# Fitting a helical minibinder to ProX

A protein surface that mixes hydrophobic and charged groups poses a double problem: a binder must cover the nonpolar patches without stranding charges away from water. The site on ProX, a prolyl-tRNA editing protein from Pseudomonadota, was such a surface, and the binder was a helical protein of 78 residues. All structures and binding outcomes here were predicted by computation, and none was measured.

Target sequence: MHDFIFQTLEEQHISFQNHKHEKVYTVAQSNKIDKGINAQATKNLFVKDKKKNYFLITAVADKAINLKQVAKQIGAKGGSLSFVSADQLLEMMNLTPGSVTPFGLLIAKQKGFDITFYLDQEVYDAQKLGIHPMRNDMTTVLKTADLENLLISKNIRCNFIDL

Starting binder: MEEEDEGGYEGEEMEEFMMMLERLVRRAERRGMRDIEEAQEEFGRLFYMYAMLFPSRGRRALEAIYQRFMRRLRRRRR

Predicted complex (target, then binder):
Amino acid sequence: MHDFIFQTLEEQHISFQNHKHEKVYTVAQSNKIDKGINAQATKNLFVKDKKKNYFLITAVADKAINLKQVAKQIGAKGGSLSFVSADQLLEMMNLTPGSVTPFGLLIAKQKGFDITFYLDQEVYDAQKLGIHPMRNDMTTVLKTADLENLLISKNIRCNFIDL
Amino acid sequence: MEEEDEGGYEGEEMEEFMMMLERLVRRAERRGMRDIEEAQEEFGRLFYMYAMLFPSRGRRALEAIYQRFMRRLRRRRR
């Protein structure tokens, strides 16, 4: 799966750097990895509304997220968001909780699943971000504009949100 | 809230997490050993999902709550 990601980046002539590290189990380990990367650290939420519309949200890692406020901002049907089950996450994106990444949108698209993507404006404004390449022991650093262009090239719209 | 990090990083999301864990513990109490193992797996999944809602300080509170509920489950293995 991660070989597909790297091949796709190379075919699009996107510059990226990979940082190998230990799997993250604690907050202290996460903070140490985040400080060692010259890029905006991120986190990812995979959620759904009452009408089974699916959303992936990429946000600044060290930010509190209020799902009720997010639901209002994105127009969630039924006015609320809940987490997608681990079984559905695995089915739709080949991911487990704790390993969610925007690169999973490429997998979901190949499988025929429709997921709406929202990117925290603060992540975009940081110009570089760190995200997992389908594995929790590595972080890929690339320009946020390049991630946006990659997703657009695969007919995945990149929406922005002020969190 | 005057003290954002005072052990109980309070909010609707933390309350929801605790409610979900309580529901799983009560189910395990009614159904026995097999449901305890299932509850432990679901605790882990809930923890990783809810951790995404919190900054680092909130995640530490979430870790503490998670471990408290895990200890309750382990007591039932006897």

Each mutant was compared with the parent sequence, the best design up to that point. Mutated positions always belong to the binder.

## 1. Positions 12, 53 and 60

The first mutant combined E to L at position 12, L to F at position 53 and R to K at position 60. In the first helix, E12 had formed a salt bridge with target K68. In the second, L53 had packed against target I65, L67 and F83, with a backbone hydrogen bond to I65. In the third, R60 had touched target V27.

With these mutations, predicted binding was greatly diminished, and the parent sequence was kept. No reliable pose emerged. The larger ring may have crowded the leucine's site, but no single mutation could be blamed.

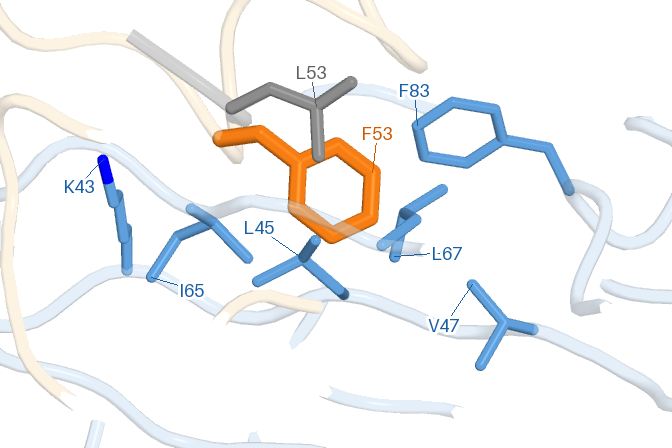
L to F at position 53, overlaid on the earlier pose near target I65, L67 and F83, with the old side chain gray, the new one orange and target residues blue. In every panel, a dashed line is a polar contact in that particular model; the description keeps to bonds found in a majority of the models.

## 2. Position 48

The mutation was Y to S at position 48, in the second helix, where tyrosine had rested on target P97 and G98.

The mutant was classed as preserving predicted affinity and was not adopted. Serine still reached P97 but not G98, and binder M49 lost touch with P97. The aromatic ring was apparently dispensable.

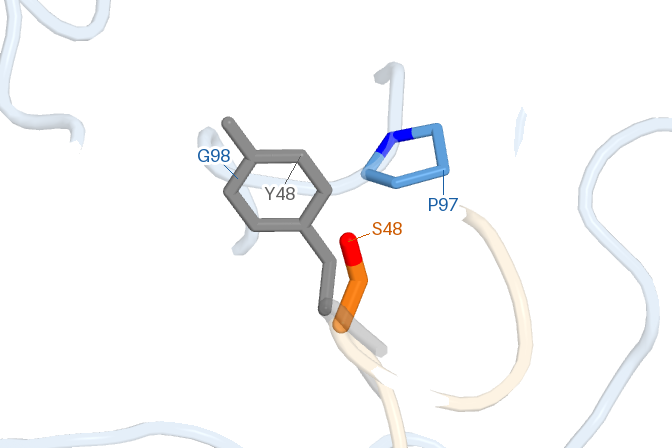
Y to S at position 48, beside target P97 and G98.

## 3. Position 49

Next came M to K at position 49. This second-helix methionine had lain against target F83, S85 and P97.

The computed verdict was impaired binding, so the parent sequence stood. The complex could not be modelled with confidence. Lysine is long and flexible like methionine, but its charged tip was probably costly to place on this largely nonpolar patch.

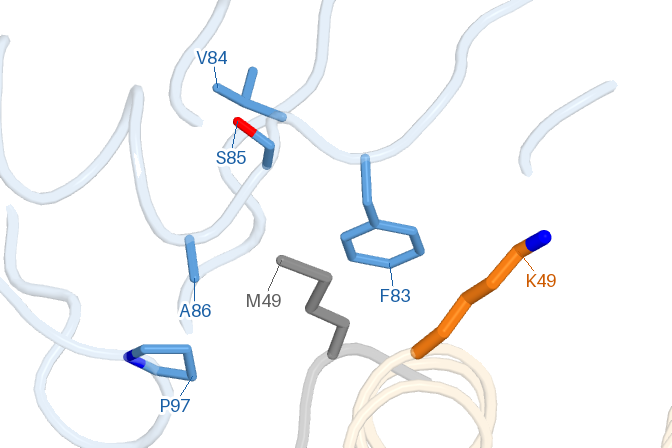
M to K at position 49, with target F83, S85 and P97.

## 4. Position 55

In the loop between the second and third helices, the mutation was P to D at position 55. Proline had packed against target D62, K63 and A64.

Predicted affinity improved, and this mutant became the parent sequence. Aspartate touched D62 and K63, despite sharing the charge of D62, while binder M49 lost contact with target P97. These contacts did not explain the gain; removing proline may have let the loop relax.

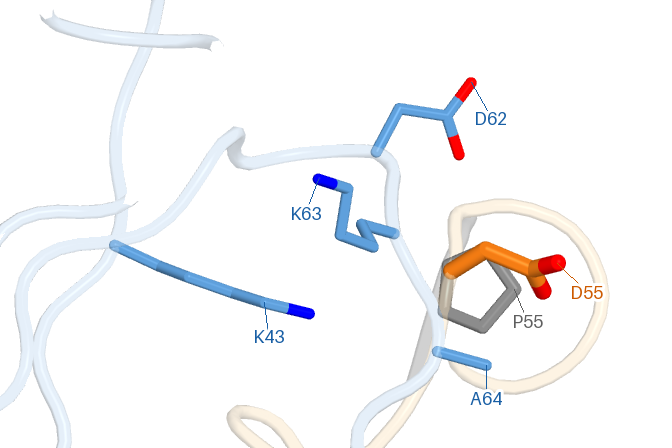
P to D at position 55, near target D62, K63 and A64.

## 5. Positions 12 and 63

This mutant paired E to K at position 12 with E to Q at position 63. E12 had bridged to target K68, and E63, in the third helix, had touched target T26.

Modelled binding appeared unaffected, and neither mutation was retained. K12 found no stable partner. Q63 kept T26 and hydrogen-bonded to the backbone of target V27, while binder M52 gained contact with target N44. The salt bridge seemed expendable, unless these gains masked its loss.

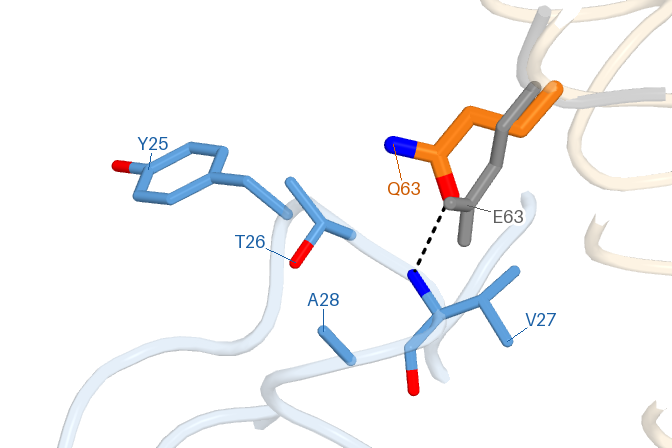
E to Q at position 63, beside target T26 and V27.

## 6. Position 45

The mutation R to D at position 45 reversed a charge in the second helix, where arginine had leaned on target A86.

It was predicted to enhance affinity and was carried forward. Aspartate packed against target P97, binder M49 regained that same proline, and binder M52 touched target N44. No new salt bridge appeared, so shedding the long, positive side chain may simply have let the helix settle.

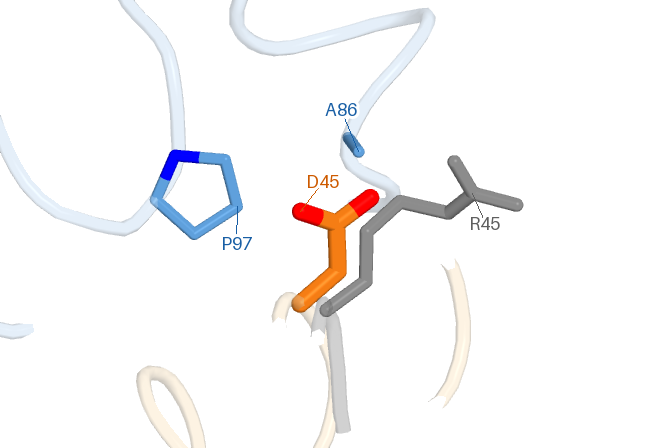
R to D at position 45, with target A86 and P97.

## 7. Position 55

The loop was altered again by D to G at position 55. Aspartate had contacted target D62 and K63.

The prediction was essentially no change, and aspartate stayed. Glycine only grazed target K43, D62, K63 and A64, and binder M49 again lost target P97. Since glycine served about as well, the earlier gain probably came from removing proline.

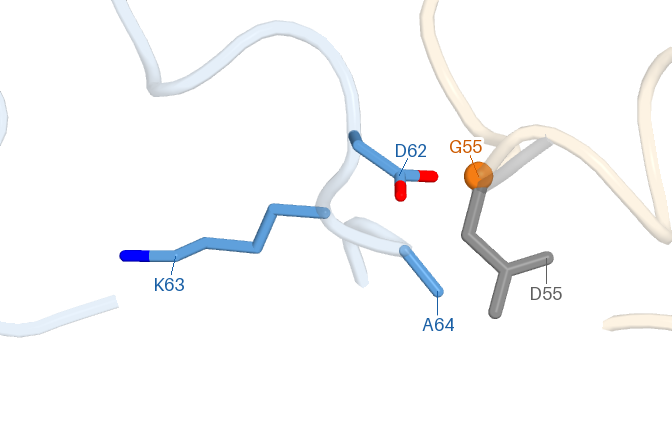
D to G at position 55, near target D62, K63 and A64.

## 8. Position 53

Here the sole mutation was L to R at position 53. Leucine had nestled among target I65, L67 and F83.

Computed affinity was sharply reduced, and the mutant was discarded. It gave no dependable pose. Arginine presumably could neither fit this hydrophobic cluster nor keep its charge hydrated there.

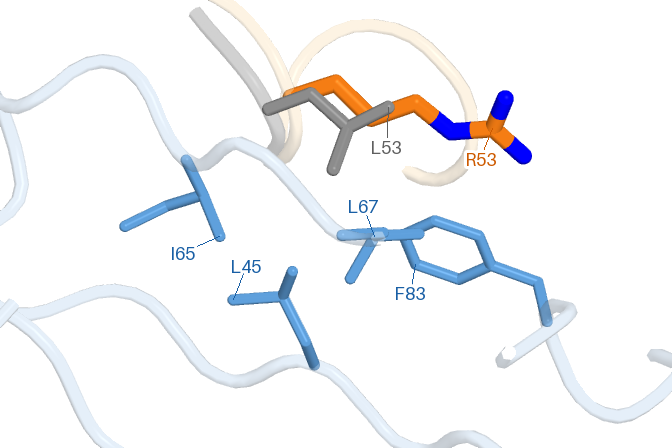
L to R at position 53, among target L45, I65, L67 and F83.

## 9. Positions 9 and 15

The first helix received Y to F at position 9 and E to Q at position 15. Neither original residue had touched the target consistently.

With this pair, predicted binding looked much the same, and the parent sequence remained. F9 packed against target K68, while Q15 made no lasting contact. The added packing apparently contributed little.

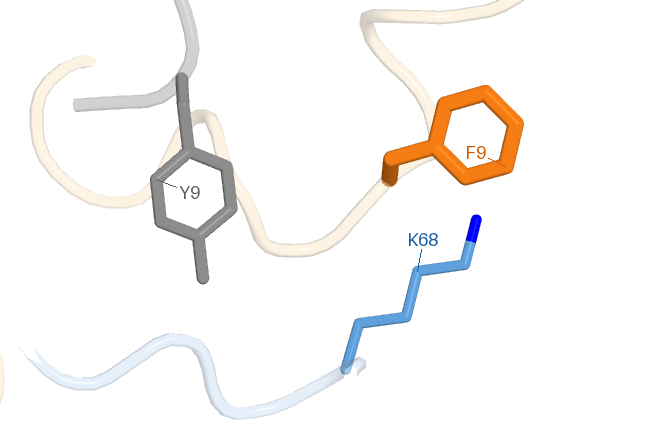
Y to F at position 9, beside target K68, with the earlier binder overlaid on the new pose.

## 10. Positions 9, 12 and 63

This mutant carried Y to R at position 9, E to R at position 12 and E to N at position 63. Y9 had lacked a regular partner, E12 had paired with target K68, and E63 had packed on target V27 and hydrogen-bonded to its backbone.

The combination lowered predicted affinity and was set aside. R9 touched and hydrogen-bonded to target N66, but R12 lost the salt bridge and the shorter N63 scarcely reached V27. Lysine had been tolerated at position 12 in mutant 5, so the weakened V27 contact or the accumulation of positive charge near K68 may have mattered more than the bridge alone.

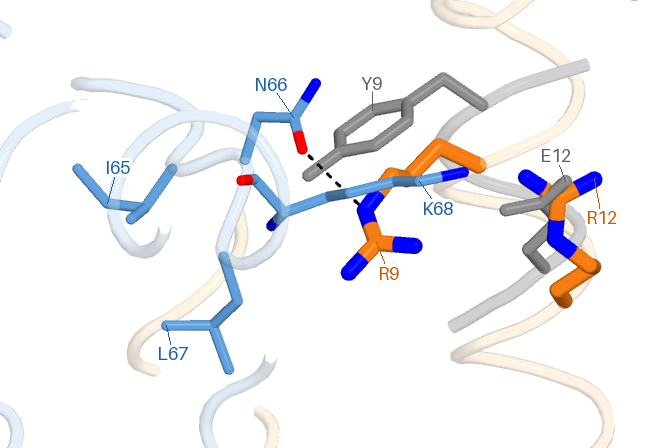
Y to R at position 9 and E to R at position 12, near target N66 and K68.

## 11. Positions 47 and 55

The mutations were F to P at position 47 and D to E at position 55. F47, within the second helix, had only brushed target Y25; D55 had touched target D62 and K63.

The computed verdict was severe impairment, leaving the parent sequence in place. No credible pose was found. Proline lacks the amide hydrogen that a helix needs and was the likelier cause, although the mutations were not tested separately.

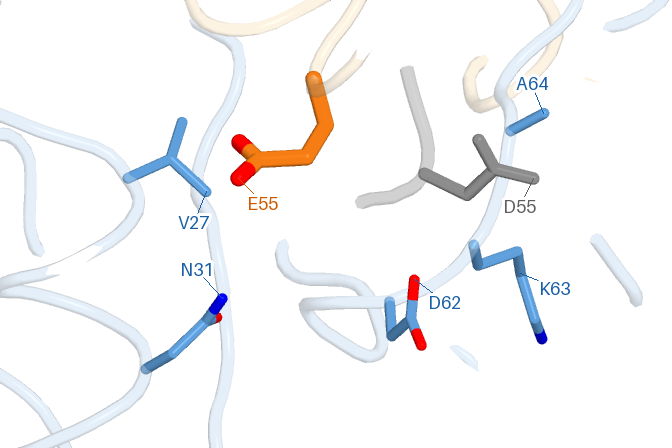
D to E at position 55, overlaid on the earlier pose near target D62, K63 and A64.

## 12. Position 45

The next mutation was D to S at position 45, where aspartate had packed against target P97.

Predicted affinity was about unchanged, and aspartate was kept. Serine made only glancing contact with target A86 and P97. This suggested that the benefit in mutant 6 came from losing arginine more than from gaining a negative charge.

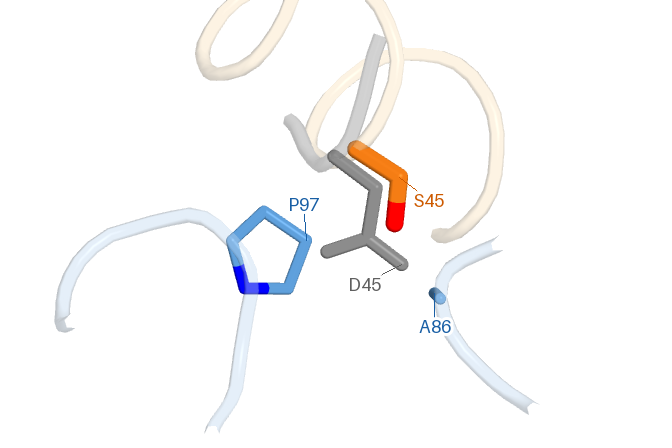
D to S at position 45, with target A86 and P97.

## 13. Positions 52, 55 and 60

This mutant joined M to A at position 52, D to G at position 55 and R to Y at position 60. M52, late in the second helix, had packed on target K43, N44 and L45, with a backbone hydrogen bond to K43. D55 had touched target D62 and K63, while R60 no longer had a steady partner.

In their presence, modelled binding appeared enhanced, and all three entered the parent sequence. A52 retained the backbone bond and the L45 contact, and G55 lightly brushed the target. Y60 packed on target V27 and hydrogen-bonded to target N31. Elsewhere, binder Y9 gained target I65, and binder S56 lost its bond to target D62. Tyrosine's ring and hydroxyl plausibly suited its mixed surroundings, but their contribution was not isolated.

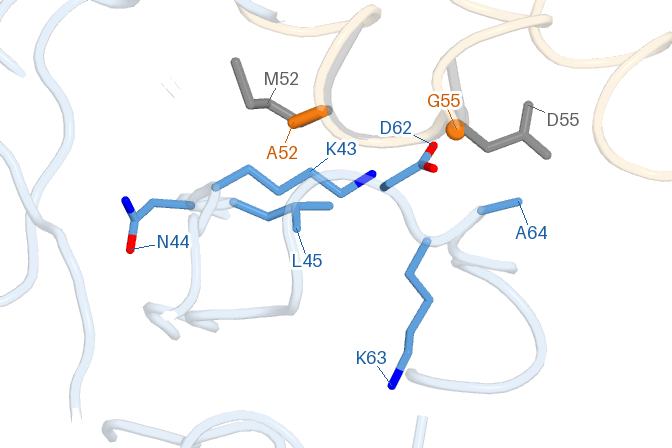
M to A at position 52 and D to G at position 55, near target K43, L45, D62 and K63.

## 14. Positions 12, 50 and 53

The mutations were E to D at position 12, Y to I at position 50 and L to D at position 53. E12 had paired with target K68, and Y50, in the second helix, had rested on target F83. L53 had packed among target L45, I65, L67 and F83, its backbone bonded to I65.

The mutant was predicted to lower affinity drastically and was dropped. Its pose was uncertain. Burying aspartate in the hydrophobic cluster was a likely penalty, consistent with mutant 8, though the other mutations could have contributed.

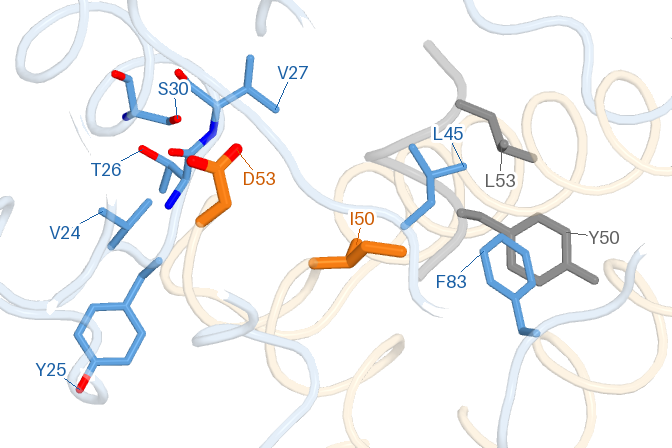
L to D at position 53 and Y to I at position 50, overlaid on the earlier pose near target L45 and F83.

## 15. Positions 9 and 11

The first helix received Y to F at position 9 and G to R at position 11. Y9 by now lay against target I65 and N66; G11 had no persistent contact.

The computed verdict was improvement, and both mutations were adopted. F9 extended its packing to target A64, while R11 remained without a partner. Replacing glycine may have steadied the helix, or phenylalanine may have fitted better here than in mutant 9; the pair left this unresolved.

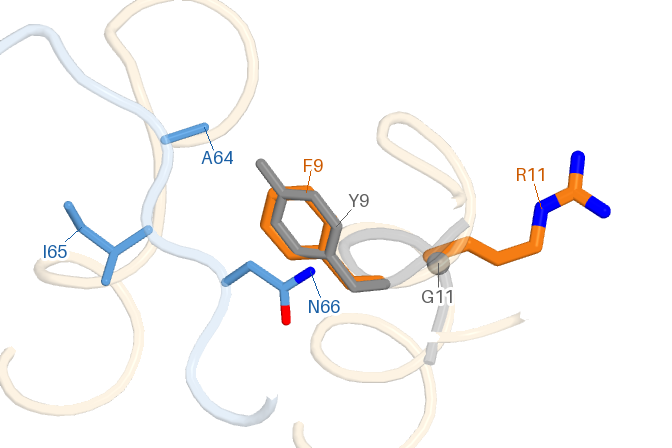
Y to F at position 9 and G to R at position 11, with target A64, I65 and N66.

## The resulting design

Mutant 15 was the best overall, with a confidently modelled interface and far better predicted binding than the start. It carried the new residues F9, R11, D45, A52, G55 and Y60.

Final binder: MEEEDEGGFEREEMEEFMMMLERLVRRAERRGMRDIEEAQEEFGDLFYMYAALFGSRGRYALEAIYQRFMRRLRRRRR

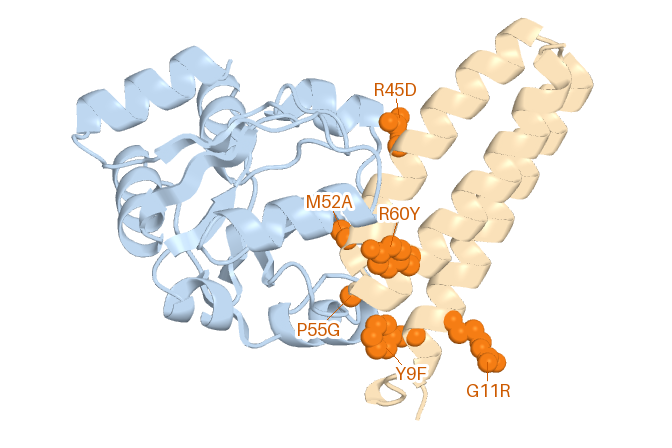
The final complex, with the target pale blue, the binder pale orange and the side chains that differ from the start as orange spheres.

## What the predictions favored

The predictions favored a hydrophobic center on the binder's second helix: leucine at position 53 against target L45, I65, L67 and F83, and methionine at position 49 over target F83 and P97. Binder Y50 also covered F83, although it was never varied alone. Backbone hydrogen bonds tied binder positions 52 and 54 to target K43, and position 53 to target I65.

Around this center, they favored a short side chain at position 45 and aspartate or glycine over proline at position 55, while position 48 tolerated serine. The best design also placed F9 near target A64 and I65, Y60 against target V27 and N31, and E63 at the target V27 backbone, and it kept the salt bridge from E12 to target K68. Support for each of these was less direct.

The clearest thing to avoid was a positive charge at position 49 or 53. Mutants with phenylalanine or aspartate at position 53, proline within the second helix, or arginines at both positions 9 and 12 were also predicted to bind worse, though each carried other mutations.